# Varying a nanobody against the transcriptional regulator SinR

The surface covered by this nanobody lay on SinR, a helix-turn-helix transcriptional regulator from Eubacteriales. It was a mostly helical patch, with an exposed phenylalanine among acidic and basic side chains. All structures and effects on binding described here were computed rather than measured, and they may be mistaken.

Target sequence: MTDISAAIGKRIRTFRNAQGISLEELSFKADLNAAHLGQIERGLRNPTIETLNRIATALDISFYELIGSVEEVPQKQPETNEIKRKIDAQLSSMTLDEQKDILRIIRIFRRRFDEENKKTD

Starting nanobody: EVQLVESGGGLVQPGGSLTLSCAASGSDFSIYRMAWYRQAPGKKRELVAGIFTNGGTRYMDSVKGRFTISRDNAKNSVYLQMNSLRAEDTAVYYCAAILQVGNWPLDYWGQGTLVTVSS

Modelled complex:
């Protein structure tokens, strides 16, 4: 319990601090009690999936981003393939130059996440 | 969709008082959480005070006891009473309306009103 709750709580606090917003601001945006959110951040409470979704949307990040990285969560092959199909559909409507720009953006995001992981290690 | 117009900003001396008003139009005001945010030059926008649909309030620590947020659903208005003003309260103050749709908070913002606290 403590390990998972502490990890989730730490990730919430990390994202909140990176955006420069207070506990009061995040709890107001997520429609949550501030004391409850503080307990979640300190790993003292196990949040429900619904609570995690509220926090993630208030932080303007995906649920996946909140709970961990792709490398730390085993991926389901059928679900991953469906996401890839949706991405392919979007790329199919783009020119080659547009596709190249998307690839550059993806590479930039991947480098940033790799650098952030090294800093926190 | 809601439209927000702030008023009541201006120049005030330290220790003085000011009341900000925000008028909402375009939709039922009572379903929104309302808030005042502020942004000083070179700083990020930060929550000053919020008020829930049920009237519950939330304040940043530096303004507790000095600022009071209130709402009047009949007039589609939210107010920020600012007392004991300090130089660090100088900022552009923004009215915000937050509509909860499922898990998604949708934000609507006014254009802002400038508050300057100087001696």
């Amino acid at each position: 319990m403590t390990d998972i709750s502490a990890a989730i709580g730490k990730r919430i606090r990390t994202f909140r601090n990176a955006q420069g917003i207070s506990l009061e601001e995040l709890s107001f945006k997520a429609d949550l009690n501030a004391a409850h959110l503080g307990q979640i951040e300190r790993g003292l409470r196990n949040p429900t999936i619904e609570t995690l979704n509220r926090i993630a949307t208030a932080l303007d990040i995906s649920f996946y981003e909140l709970i961990g990285s792709v490398e730390e969560v085993p991926q389901k092959q059928p679900e991953t393939n469906e996401i890839k199909r949706k991405i392919d559909a979007q790329l199919s409507s783009m020119t080659l130059d547009e596709q190249k720009d998307i690839l550059r953006i993806i590479r930039i995001f991947r480098r940033r996440f790799d650098e952030e992981n090294k800093k926190t290690d | 969709e809601v439209q927000l117009v702030e008023s009541g900003g201006g120049l005030v001396q330290p220790g003085g008082s000011l009341t900000l008003s925000c008028a909402a139009s375009g939709s039922d005001f009572s379903i929104y959480r309302m808030a005042w945010y502020r942004q000083a030059p070179g700083k990020k926008r930060e929550l000053v005070a919020g008020i829930f649909t049920n009237g519950g309030t939330r304040y940043m620590d530096s303004v507790k006891g000095r600022f009071t947020i209130s709402r009047d659903n009949a007039k589609n208005s939210v107010y920020l009473q600012m007392n004991s003003l300090r130089a660090e309260d100088t900022a552009v103050y923004y009215c915000a309306a937050i509509l909860q749709v499922g898990n998604w908070p949708l934000d609507y913002w006014g254009q802002g009103t400038l508050v300057t606290v100087s001696s």

Residues are numbered sequentially along each chain, not by an antibody scheme. At the start, the nanobody's binding loops, CDR1 to CDR3, surrounded target Phe28 with Arg33, Ala35, Phe52 and Ile98, while its framework residues Tyr37 and Leu47 met target Glu25. Each round mutated the best design so far, called the reference, and was compared with it.

## Round 1: tyrosine in place of Met34, arginine in place of Gln100

Together, Tyr34 and Arg100 were computed to be unfavorable. Met34 had only grazed target Phe28, and Gln100 had lain at the fringe of target Lys29, Asp31 and Arg54. The variant could not be placed reliably on SinR, so the cause remained unclear, and the starting design stayed the reference.

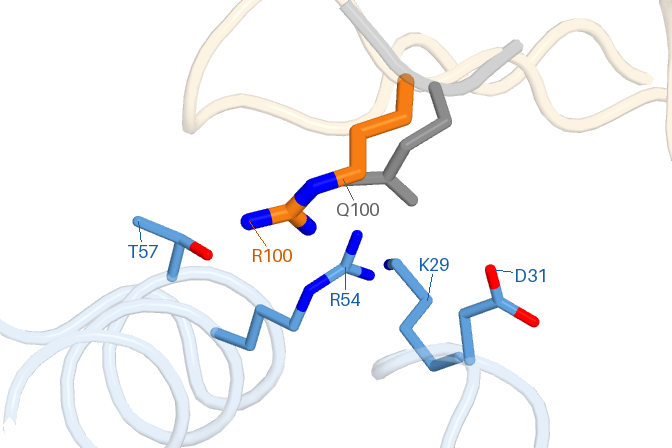
Arginine in place of Gln100, overlaid on the reference pose, with the old side chain gray, the new one orange and target Lys29, Asp31, Arg54 and Thr57 blue. Dashes in these pictures mark polar contacts in a single prediction; some don't hold up in repeat predictions, and the text doesn't count them.

## Round 2: isoleucine in place of Gly102, asparagine in place of Asp107

This CDR3 pair was computed to be unfavorable and was dropped. Gly102 had scarcely reached target Arg54, but Asp107 had formed a salt bridge with target Lys29. Neutral asparagine cannot supply that charge pairing, a plausible cost, although the variant gave no dependable pose and neither mutation was tested alone.

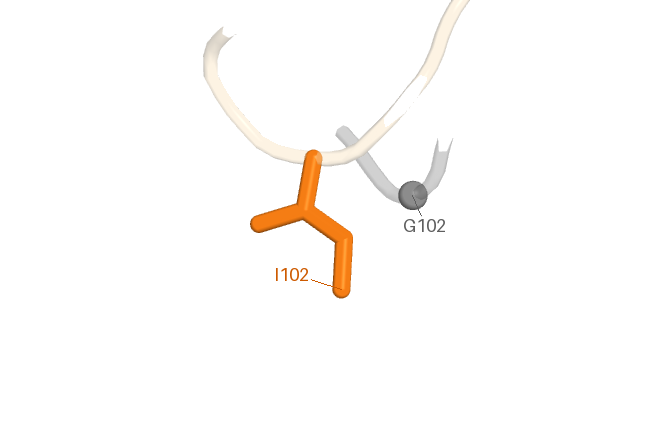
Isoleucine in place of Gly102, overlaid on the reference pose, with no target residue near enough to draw.

## Round 3: tyrosine in place of Met34, leucine in place of Pro105

Tyr34 with Leu105 was computed to be favorable, and both entered the reference. Tyr34 remained marginal to target Phe28. Where proline had rested against target Lys29, leucine also reached target Ala58, suggesting a better nonpolar fit, though the credit belongs to the pair.

Elsewhere, nanobody Tyr37 gained a hydrogen bond to target Glu25. The nanobody also lost the packing of Arg33 on target Asp31, and backbone hydrogen bonds from Leu47 and Asn103 to target Glu25 and Thr57, respectively.

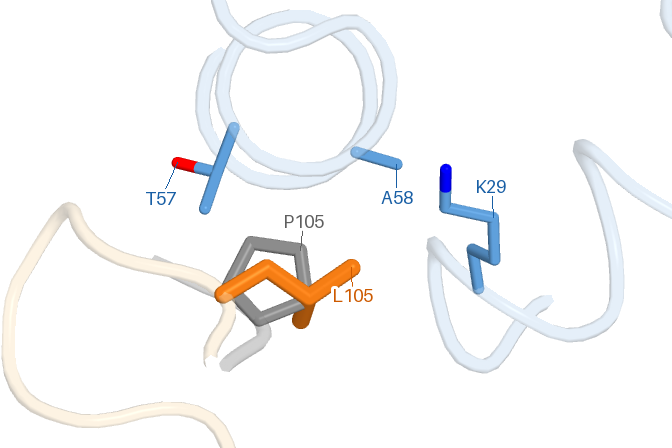
Leucine in place of Pro105 beside target Lys29, Thr57 and Ala58, with the old binder overlaid on the new pose.

## Round 4: serine in place of Gly50, tyrosine in place of Ile51

Ser50 and Tyr51 were computed to be strongly unfavorable as a pair and were discarded. Both original CDR2 residues had only brushed target Phe28. Larger side chains may have crowded this region or disturbed the nanobody's fold, but no trustworthy pose emerged to show it.

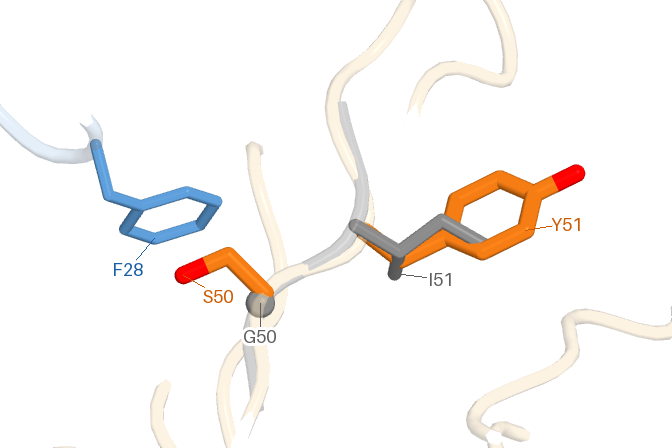
Serine in place of Gly50 and tyrosine in place of Ile51, overlaid on the reference pose near target Phe28.

## Round 5: isoleucine in place of Arg58

On its own, Ile58 was computed to be favorable, and it was carried forward. Arginine had lain against target Glu24, Phe28 and Ala34, hydrogen bonding to target Ser27 and the Leu32 backbone. Isoleucine kept the packing without those bonds, while nanobody Arg33 gained packing and a salt bridge with target Asp31. A compact hydrophobic side chain may have covered this patch without the cost of stripping water from a charge.

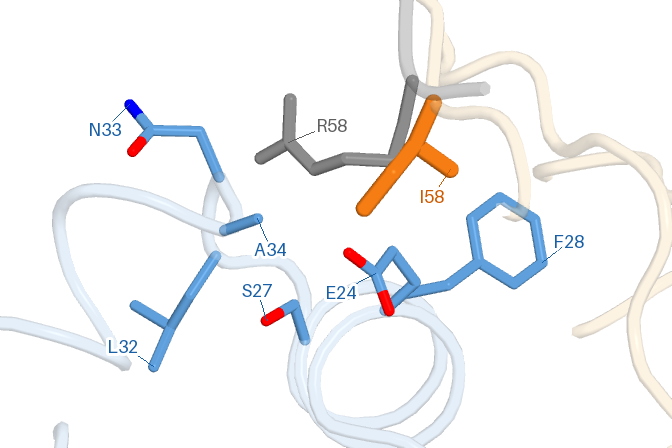
Isoleucine in place of Arg58 among target Glu24, Ser27, Phe28, Leu32 and Ala34.

## Round 6: tryptophan in place of Arg33

The effect of Trp33 was computed to be strongly unfavorable, so arginine stayed. Arg33 had donated hydrogen bonds to the target backbone at Phe28 and Lys29, leaned on target Phe28 and Asp31, and paired with the latter's charge. The variant had no reliable pose, but a rigid, neutral ring probably could not reproduce that network.

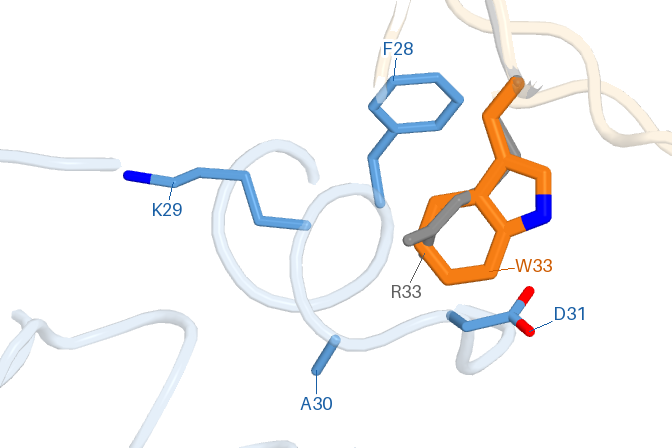
Tryptophan in place of Arg33, overlaid on the reference pose beside target Phe28, Lys29, Ala30 and Asp31.

## Round 7: leucine in place of Ile58, valine in place of Leu105

The combination of Leu58 and Val105 was computed to be strongly unfavorable and was set aside. Leu58 still met target Glu24 and Phe28 but lost target Ala34, and Val105 touched target Thr57 instead of Lys29. Both mutations preserved hydrophobicity, which pointed to shape as the problem at one or both positions.

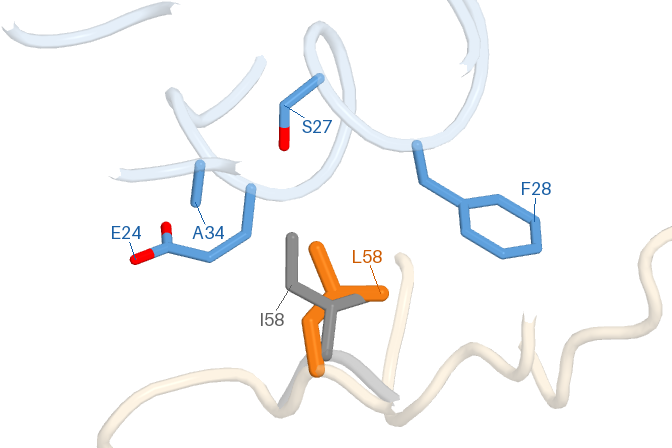
Leucine in place of Ile58 near target Glu24, Ser27, Phe28 and Ala34.

## Round 8: aspartate in place of Trp104

Asp104 was computed to be roughly neutral, leaving the reference unchanged. Both the large aromatic ring and the small acid only skimmed target Thr57, so this side chain apparently contributed little.

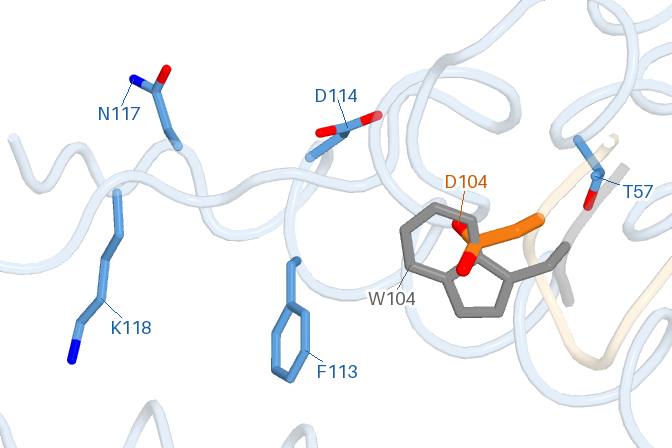
Aspartate in place of Trp104, with target Thr57, Phe113, Asp114, Asn117 and Lys118.

## Round 9: phenylalanine in place of Arg33, lysine in place of Tyr59

Introduced together, Phe33 and Lys59 were computed to be strongly unfavorable, and neither was kept. No convincing pose resulted. Tyr59 had hardly touched target Glu24, whereas Arg33 had bonded to the target backbone and Asp31 in ways phenylalanine cannot. Given round 6, losing arginine was the likelier cause, though Lys59 may have contributed.

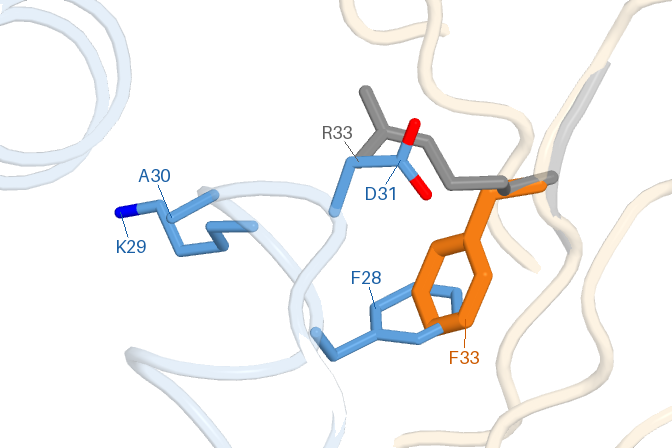
Phenylalanine in place of Arg33, overlaid on the reference pose by target Phe28, Lys29 and Asp31.

## Round 10: arginine in place of Phe52, isoleucine in place of Trp104

Arg52 with Ile104 was computed to be unfavorable, and the reference stood. Phe52 had packed against target Phe28 and Asp31. Arginine exchanged that packing for a salt bridge to Asp31 and a hydrogen bond to the target's Leu32 backbone, while nanobody Arg33 lost its own bridge. The two arginines may have competed for one carboxylate, with too little gained to replace the aromatic contact. Ile104 stayed peripheral to target Thr57.

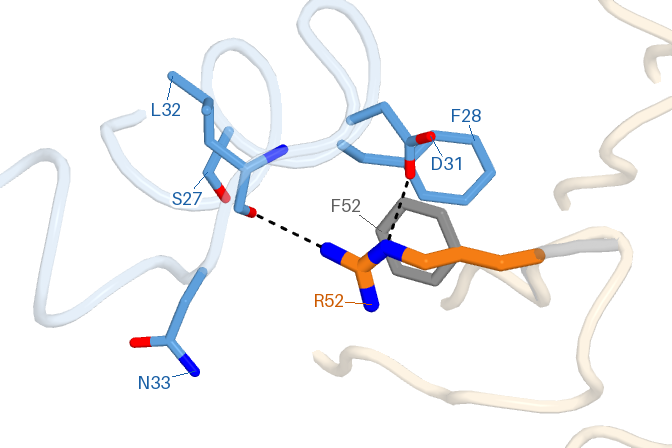
Arginine in place of Phe52 near target Phe28, Asp31 and Leu32, with the old binder overlaid on the new pose.

## Round 11: asparagine in place of Tyr34, leucine in place of Ile98

The net effect of Asn34 and Leu98 was computed to be about neutral, and they were not adopted. Asn34, like tyrosine, barely met target Phe28. Leu98 held on to Phe28 and added target Lys29. That gain was perhaps offset by the loss of nanobody Arg33's salt bridge to target Asp31 and Tyr37's hydrogen bond to target Glu25.

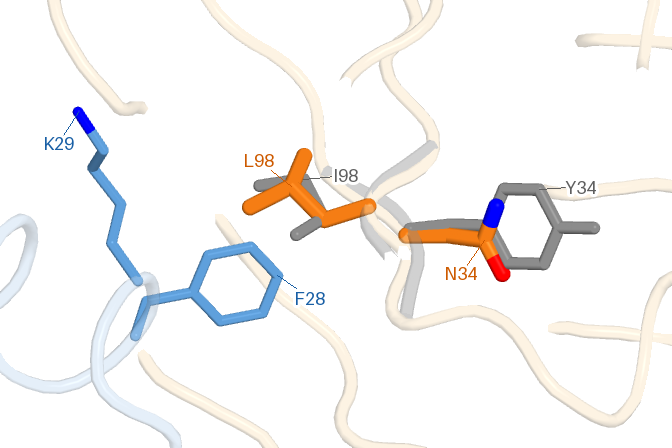
Leucine in place of Ile98 and asparagine in place of Tyr34 near target Phe28 and Lys29, with the old binder overlaid on the new pose.

## Round 12: tryptophan in place of Tyr34

Trp34 was computed to be essentially neutral, so tyrosine remained. Neither ring made much contact with target Phe28. Nanobody Arg33 lost its salt bridge to target Asp31 without evident penalty, suggesting that the bridge was not its main contribution.

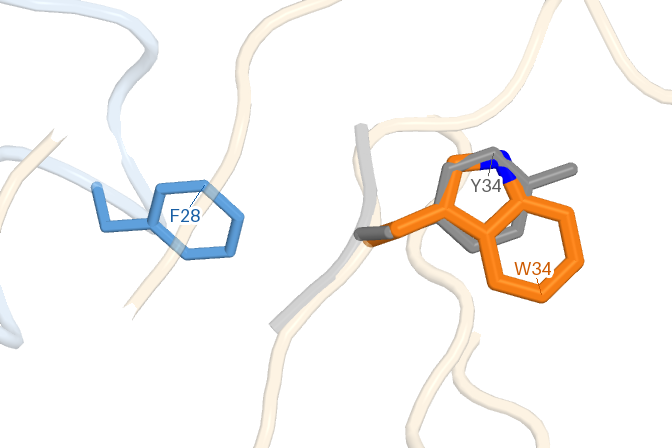
Tryptophan in place of Tyr34, with target Phe28.

## Round 13: valine in place of Leu105

Tested alone, Val105 was computed to be strongly unfavorable and was rejected. The shorter, beta-branched side chain again met target Thr57 instead of Lys29. The pose shifted, costing nanobody Tyr37 its hydrogen bond and packing with target Glu25, and Leu47 its contact with target Glu24. Leucine's reach seemed to help seat the whole nanobody, and valine could by itself account for round 7.

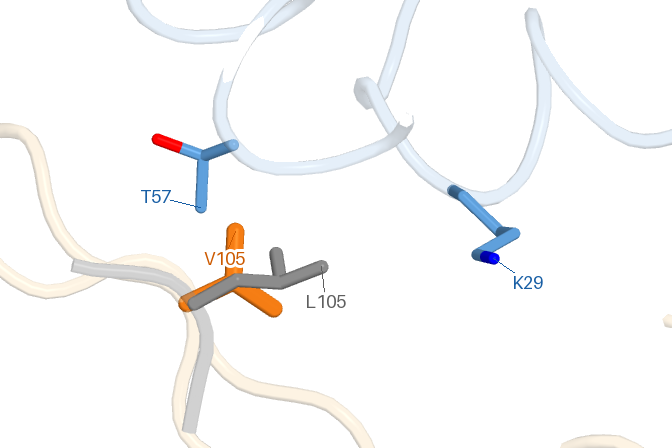
Valine in place of Leu105 near target Lys29 and Thr57, with the old binder overlaid on the new pose.

## Round 14: lysine in place of Arg33, arginine in place of Asn103

Lys33 and Arg103 were jointly computed to be near neutral, and the reference was retained. Lysine preserved the hydrogen bonds to the target backbone, the packing on target Phe28 and the salt bridge to target Asp31, as another long, positive donor might. Position 103 traded a hydrogen bond to target Asn53 for one from its backbone to target Thr57.

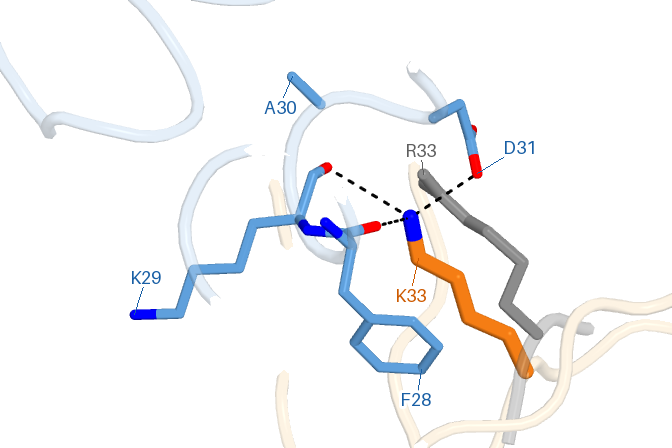
Lysine in place of Arg33 beside target Phe28, Lys29, Ala30 and Asp31.

## Round 15: arginine in place of Gln100, valine in place of Trp104

Pairing Arg100 with Val104 was computed to be favorable, and this variant became the reference. Glutamine had only skirted target Arg54 and Thr57. Arginine formed a salt bridge with target Glu50 and lay against Arg54 despite their like charges. Val104 hardly touched target Thr57, and nanobody Arg33 lost its bridge to target Asp31.

The new charge pair plausibly explained the gain, but Arg100 was never tested alone. It had also belonged to the unfavorable pair in round 1, so its value may depend on the surrounding sequence.

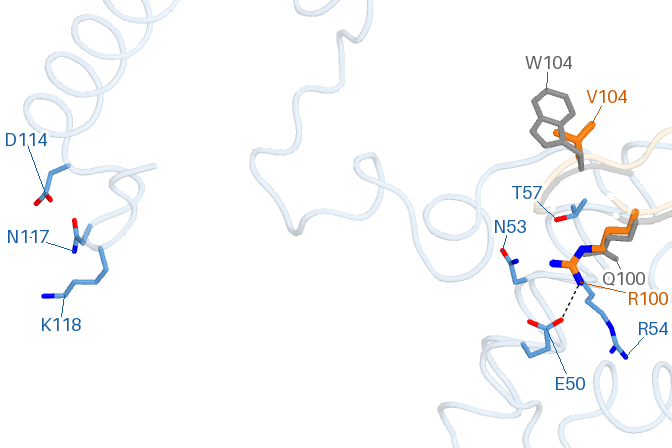
Arginine in place of Gln100 and valine in place of Trp104, with target residues including Glu50, Asn53, Arg54 and Thr57.

## Round 16: arginine in place of Gly50, lysine in place of Arg100

Arg50 together with Lys100 was computed to be strongly unfavorable, and the reference held. The variant could not be positioned with confidence. Lysine may have failed to match Arg100's contacts with target Glu50 and Arg54, or a long side chain may not have fitted where glycine had bordered target Phe28. The second reading agreed with round 4, although neither round isolated position 50.

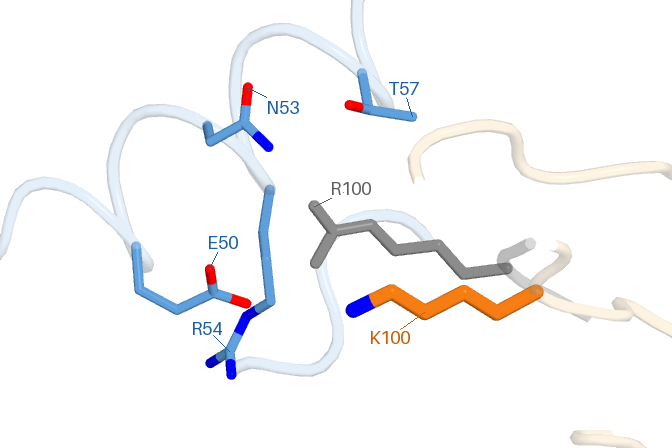
Lysine in place of Arg100, overlaid on the reference pose near target Glu50, Asn53, Arg54 and Thr57.

## The resulting design

The best design came from round 15 and differed from the start by Tyr34, Ile58, Arg100, Val104 and Leu105. Its predicted binding was far better than the starting nanobody's, and its interface was modelled with moderate confidence.

Final nanobody: EVQLVESGGGLVQPGGSLTLSCAASGSDFSIYRYAWYRQAPGKKRELVAGIFTNGGTIYMDSVKGRFTISRDNAKNSVYLQMNSLRAEDTAVYYCAAILRVGNVLLDYWGQGTLVTVSS

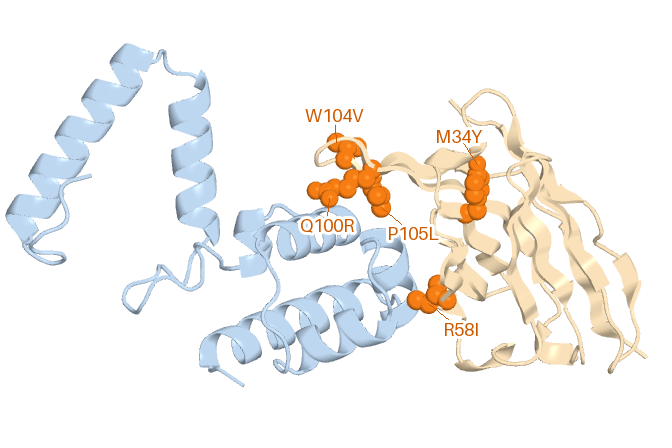
The final complex, with SinR pale blue, the nanobody pale orange and side chains that differ from the start as orange spheres.

## What SinR wanted from a binder

The predictions favored a nonpolar enclosure for target Phe28, built from nanobody Ala35, Phe52, Ile58 and Ile98. Beside it, they favored a long, positive donor at nanobody position 33, arginine or apparently lysine, to hydrogen bond with the target backbone. Framework Tyr37 and Leu47 covered target Glu25, and nanobody position 105 did best with leucine reaching target Lys29. In the final setting, nanobody Arg100 added a charge partner for target Glu50, while nanobody positions 34 and 104 tolerated varied side chains.

The predictions argued against aromatic residues at nanobody position 33 and valine at 105. Less certainly, because the evidence came from paired mutations, they also disfavored enlarging the nanobody's Gly50, putting arginine in place of Phe52, and removing the charge of Asp107.